Q: The target is a phosphopantetheine-binding protein: MDETMQVIHRYIMSRDDDLKEEVGLDDDLFASGILDSMGLLGLVSHLEDVYQTNIDLSEIDIDKISTIRKISLELVPTTSAE
The starting binder is a nanobody, numbered sequentially rather than by an antibody scheme: EVQLVESGGGLVQAGGFLRLSCELRGSSSSANDMAWFRQAPGKEREFVAGMGSRTYYGEFVKGRFTISRDNAKSTVYLQMSSLKPEDTAIYFCARIIPEPDGTTLKLSYYWGRGTQVTVSS

Modelled complex:
């Protein structure tokens, strides 16, 4: 699990006290109800602060952000070299 | 037909307190999926706090603001404390509705008119 996935994973685990099990990197966050629209906004706000970037959520392909691994690849990599 | 009615903004000294209110009005009103955003001059609108299944806060909040809900009044509040001049902005109430379109998720934002918060040093 790379550093970006760890950041996302920690955020999800810390913000959802109802989770009884560790969330897998490939578990579907929206279908399971782990993440809702507000949770996505909160997560994105956190990532924007951590990586000093802006993330546009106005048109998002659910298939591209449905798991921790996908969010890491789709929403964060624009400035990974810095 | 849903309307968002904001109130509670104003001028306050640094270290002060304000409570913003956002009343949801309409024929089938519900206070679910409500959020506060803010926009300072020359900056992008940023997430402050949201209420879905849980409460969520923008990182800059650092425990100073609390979002809450009164379902009997269909109203969402933002209790702001320890205000700083950096908190000066127009604060917007929004209802956020996820609208799936095949494999695409679109977040539809329904905005109030905003309420000005000015924090003087």
How does it sit?

A: The binder's A35, Y56 and I96 gather around the target's helical M38, while framework residues F37 and F47 cover target L41. CDR3 makes backbone hydrogen bonds to target I60 and I62. All structures and binding outcomes here are computational predictions, not measurements. Each mutant is compared with the template, the best design so far.

Q: Binder T104 grazes target I60 and D61. Does T104→I strengthen binding?

A: No, predicted binding stays about the same. Isoleucine meets target E59 and D61, acidic neighbours that probably offer a hydrocarbon little.

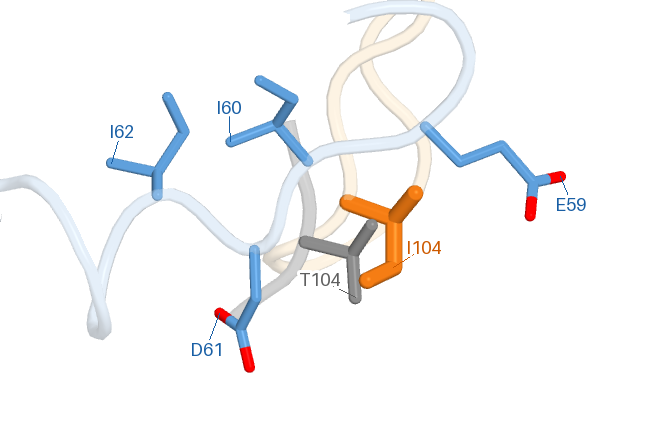
T104→I near target E59 to I62, with the old side chain gray, the new one orange and the target blue. Dashes in these pictures mark polar contacts in a single prediction; the text goes by what most predictions agree on, which may be fewer bonds.

Q: Binder M34 brushes target M38, G58 brushes S45, and I96 rests on M38 and L41. After M34→V, G58→H and I96→L, is binding more or less avid?

A: Apparently neither, in the model. H58 reaches target S45 and D49, and L96 trades L41 for S37, but a hydrogen bond to target H46 goes. Gains and losses may cancel.

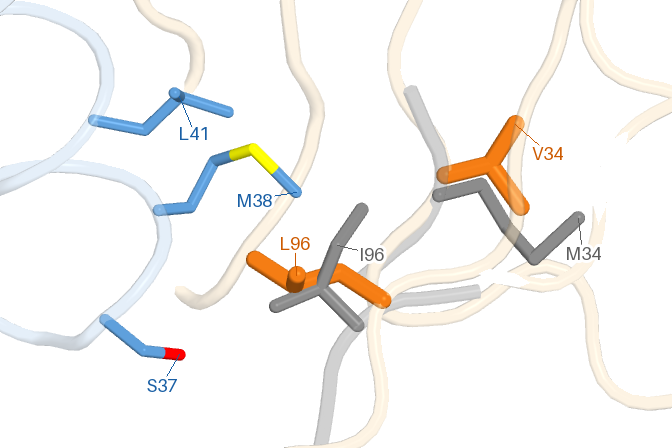
I96→L and M34→V beside target S37, M38 and L41.

Q: Binder Y56 lies on target M38 and G39, while M34 and T104 make only glancing contact. Does the M34→L, Y56→Q, T104→F mutant bind less well?

A: Yes, less well, by prediction. Q56 keeps those contacts and hydrogen-bonds to target R15, and F104 meets D61. Losing tyrosine's ring may matter, but no replacement is isolated.

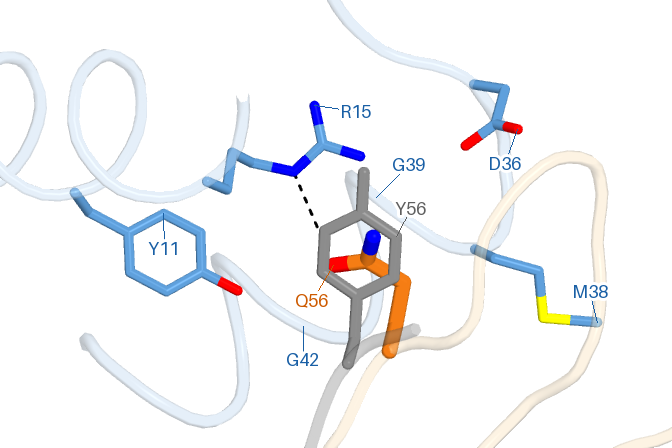
Y56→Q near target R15, M38 and G39.

Q: Binder A35 touches target M38, R54 touches D16, and L105 lies along I60 and I62. Do A35→M, R54→N and L105→Y strengthen binding?

A: No, predicted binding gets far weaker, with no reliable docking. Methionine might crowd target M38, though any of the three could be responsible.

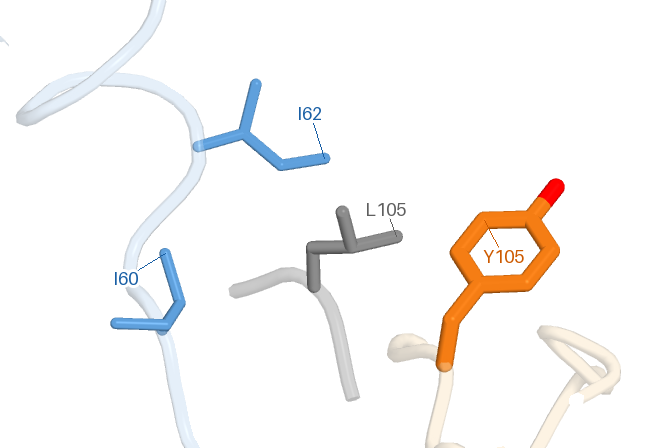
L105→Y laid onto the template's pose, beside target I60 and I62.

Q: Binder G52 skims target D36 and M38. After G52→V, is binding more or less avid?

A: Much less avid, the prediction suggests, and the binder finds no convincing placement. A branched side chain probably cannot fit this spot.

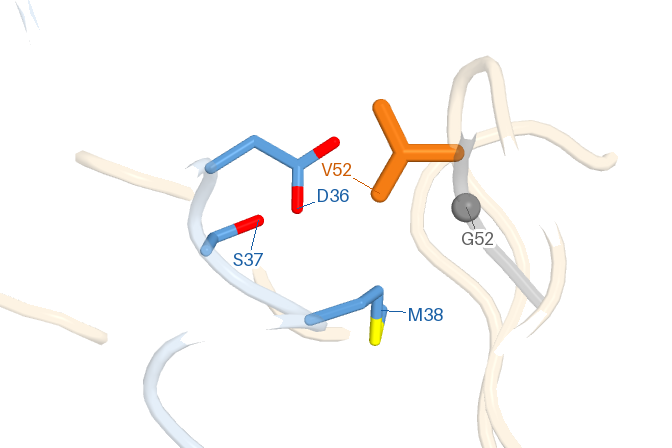
G52→V by target D36, S37 and M38.

Q: Binder L105 leans on target I62 and shares a backbone hydrogen bond with I60. Does the L105→K mutant bind less well?

A: No, it is predicted to bind better and becomes the template. K105 bonds to the backbone of target I62 instead, and binder E44 meets target N54. Positive charge plausibly suits this acidic stretch, although no salt bridge appears.

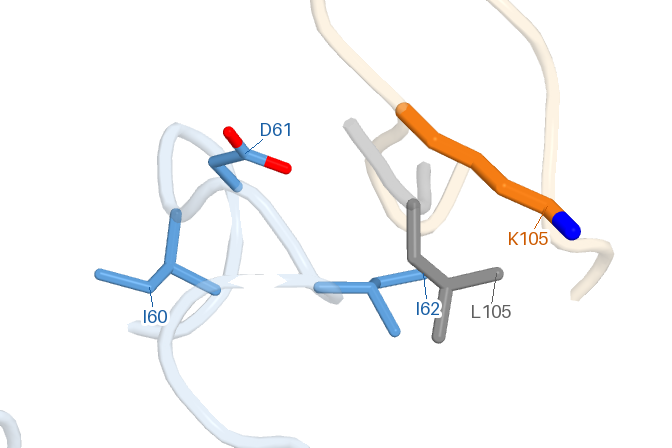
L105→K beside target I60, D61 and I62.

Q: Binder P98 hardly reaches target S37 and I62. Does P98→M strengthen binding?

A: Yes, it strengthens predicted binding and is kept. Methionine settles against target F30 and S37, while new hydrogen bonds join binder I96 to S37 and binder T104 to D61 and D63. It probably fills a hydrophobic gap and lets the loop seat better.

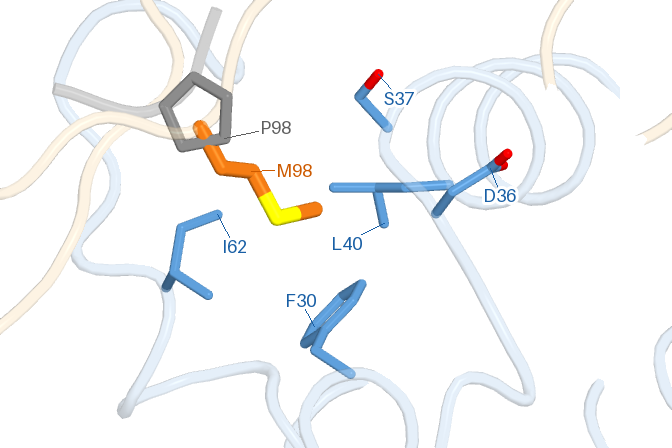
P98→M among target F30, S37, L40 and I62.

Q: Binder E59 now pairs with target R15 and H46 but sits against acidic D49. G52 skims target D36 and M38, and I96 contacts S37, M38 and L41. After G52→S, E59→N and I96→V, is binding more or less avid?

A: More avid, the model suggests, so all three enter the template. N59 hydrogen-bonds to target H46 and D49, and V96 keeps isoleucine's contacts. S52 touches M38 and takes over bonding to D36 from binder S53. Relieving charge repulsion may help, but the credit cannot be divided.

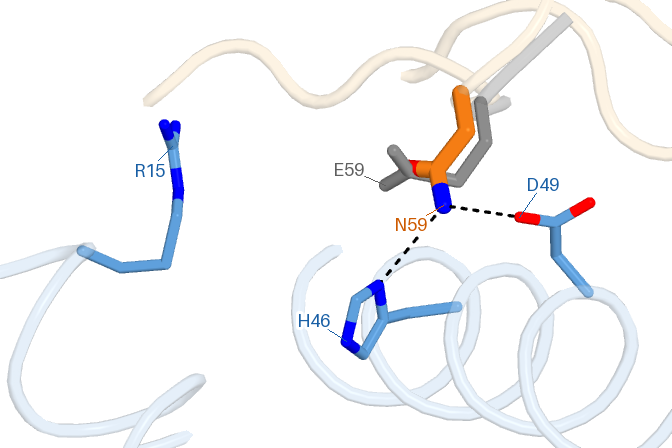
E59→N with target R15, H46 and D49.

Q: Binder R54 forms a salt bridge with target D16. Does the R54→P mutant bind less well?

A: Yes, it is expected to bind less well. Proline holds no lasting target contact and may also distort CDR2.

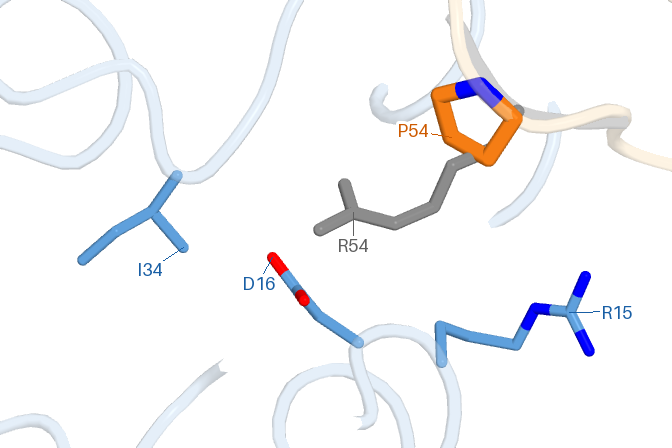
R54→P near target R15, D16 and I34.

Q: Does R54→L, at that same salt bridge, strengthen binding?

A: No, computed binding stays about the same, and arginine remains. Leucine still rests on target D16, suggesting that contact or backbone shape matters more here than charge.

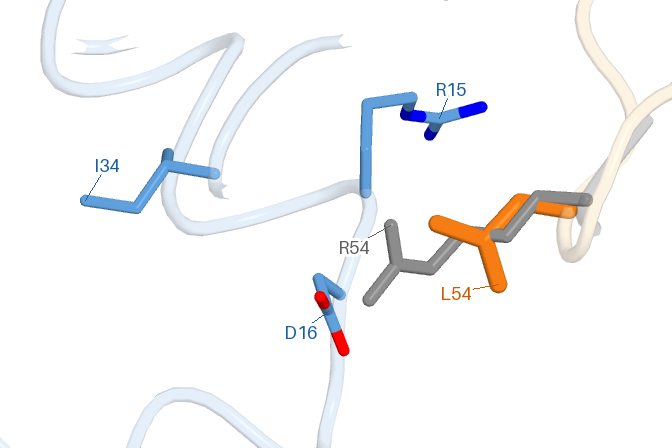
R54→L near target R15, D16 and I34.

Q: Binder G58 only grazes target S45. After G58→A, is binding more or less avid?

A: More avid, by prediction, and alanine joins the template. It also only grazes S45, so contacts do not explain the gain. It may steady the backbone.

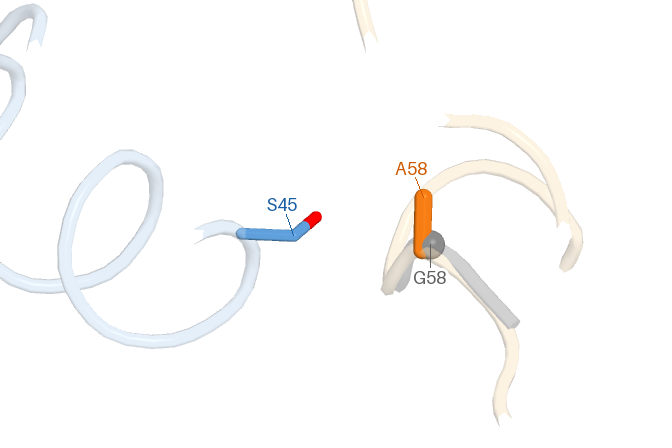
G58→A beside target S45.

Q: Binder D33 sits near the like-charged target D36. Does the D33→E mutant bind less well?

A: No, just as well in the model, and aspartate stays. Glutamate adds a hydrogen bond to target S37, but the repulsion presumably persists.

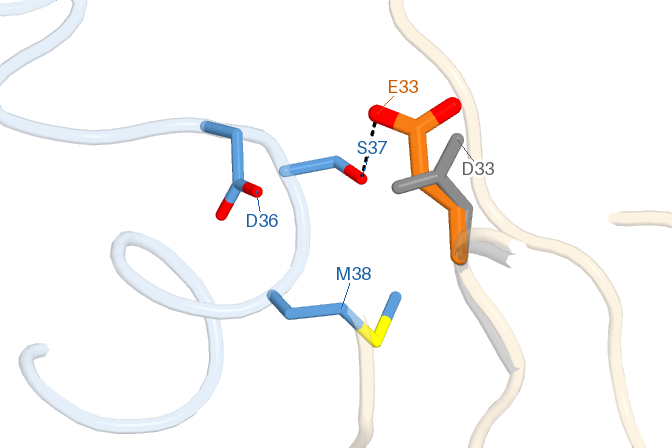
D33→E near target D36, S37 and M38.

Q: Binder M98 nestles against target F30, S37 and I62. Does M98→R strengthen binding?

A: No, predicted binding gets weaker. Arginine keeps only I62. Binder K105 gains a salt bridge to target D63, but T104 loses its bonds to D61 and D63. The patch seems to prefer a nonpolar side chain.

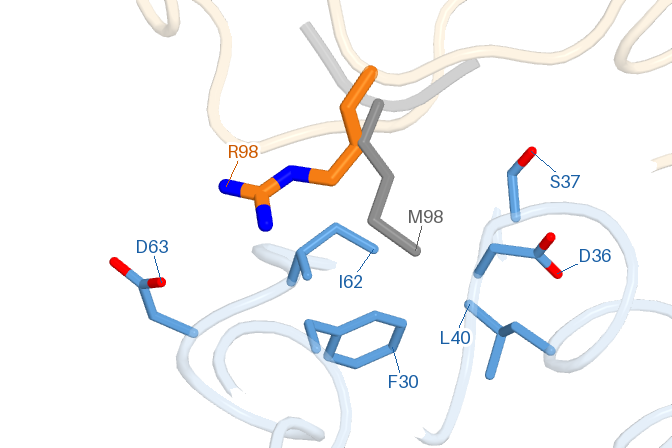
M98→R among target F30, S37, I62 and D63.

Q: Binder Y56 covers target R15, M38 and G39, V96 covers M38 and L41, and L107 covers S37, L40 and L57. After Y56→N, V96→A and L107→V, is binding more or less avid?

A: Far less avid, the prediction indicates. N56 scarcely reaches the target, A96 keeps only its backbone bond to S37, and V107 shifts to I62. Shrinking all three probably hollows out the interface.

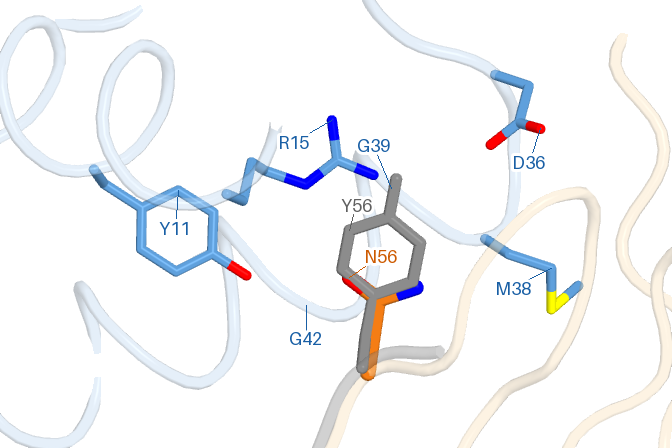
Y56→N near target R15, M38 and G39.

Q: Binder A35 touches target M38, R54 engages R15, D16 and D18, and Y109 skims L41 and L57. Does the A35→W, R54→Y, Y109→M mutant bind less well?

A: Yes, far less well by prediction, with no dependable arrangement of the complex. Both mutants that enlarge A35 behave this way, hinting at crowding, but both also change R54 and another residue.

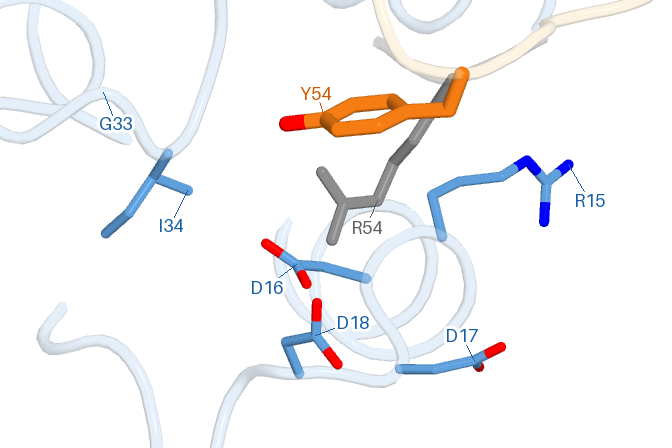
R54→Y laid onto the template's pose, near target R15, D16 and D18.

Q: Binder S53 brushes target D36, Y56 covers R15, M38 and G39, and N59 bonds to H46 and D49. Do S53→V, Y56→G and N59→D strengthen binding?

A: No, modelled binding gets much weaker. V53 still only brushes D36, G56 loses steady contact, and D59 puts negative charge beside target D49. The missing ring and the repulsion are both plausible causes.

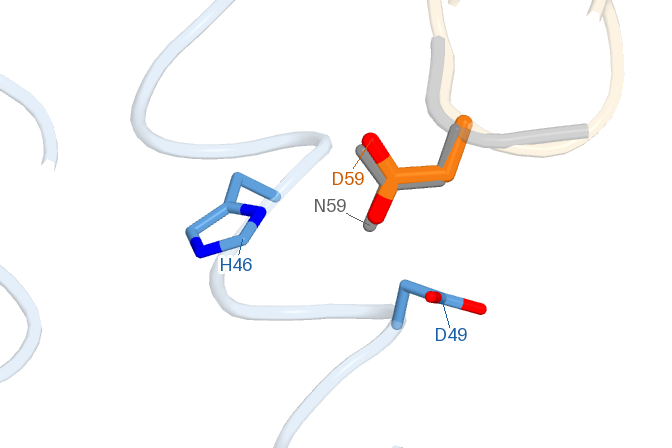
N59→D facing target H46 and D49.

Q: Binder A58 lightly touches target S45. After A58→V, is binding more or less avid?

A: Less avid, the model suggests. Valine adds no contact, and binder T104 loses its bonds to target D61 and D63. An earlier mutant tolerated histidine here, so branching near the backbone may matter more than size.

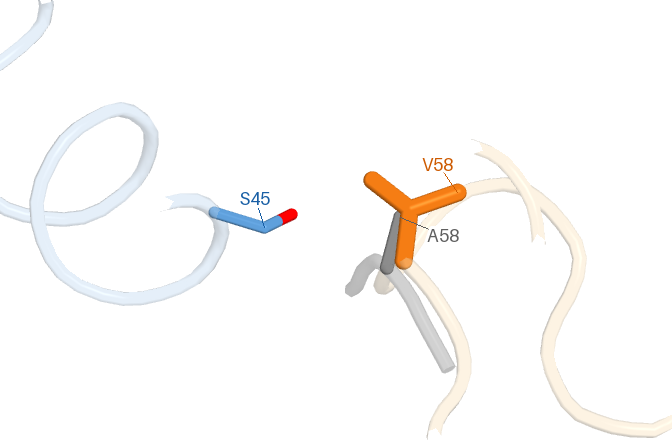
A58→V beside target S45.

Q: Binder Y56 lies across target R15, M38 and G39. Does the Y56→W mutant bind less well?

A: No, just as well by prediction, and tyrosine stays. Tryptophan keeps those contacts and adds target Y11 and L35, so either ring seems sufficient.

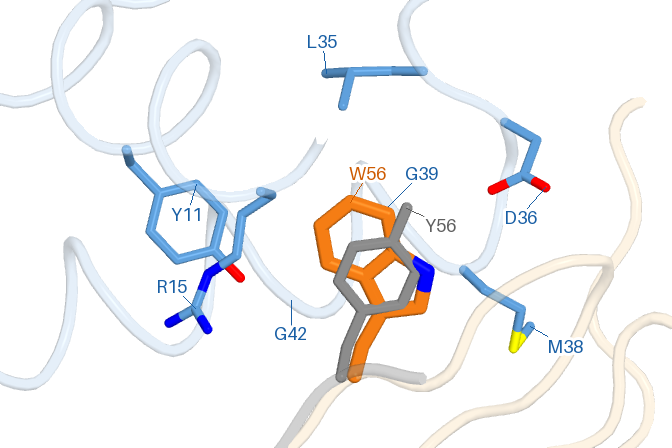
Y56→W among target Y11, R15, L35, M38 and G39.

Q: Which design is best overall?

A: The template carrying G52→S, G58→A, E59→N, I96→V, P98→M and L105→K, which has a confidently modelled interface and far better predicted binding than the start: EVQLVESGGGLVQAGGFLRLSCELRGSSSSANDMAWFRQAPGKEREFVAGMSSRTYYANFVKGRFTISRDNAKSTVYLQMSSLKPEDTAIYFCARVIMEPDGTTKKLSYYWGRGTQVTVSS

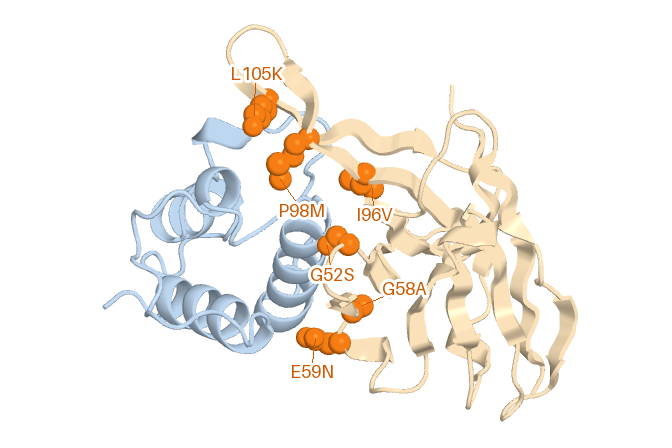
The final complex, with the target pale blue, the binder pale orange and side chains that differ from the start as orange spheres.

Q: What does this target want from a binder?

A: The predictions favor hydrophobic cover over target M38 and L41, supplied by binder F37, F47, a small A35, an aliphatic residue at 96 and an aromatic ring at 56. Binder M98 fills the space by target F30, and L107 covers target L40 and L57.

Around that core, they favor polar partners for the target's acids: binder S52 for D36, a neutral N59 for H46 and D49, and T104 for D61 and D63, with K105 alongside. Binder position 54 accepts arginine or leucine, and 58 does best with alanine.

They disfavor valine at binder positions 52 and 58, proline at 54 and arginine at 98. With less certainty, since these replacements come in groups, they also disfavor bulk at 35, losing the ring at 56, shrinking 96 and 107 together, and an acid facing target D49.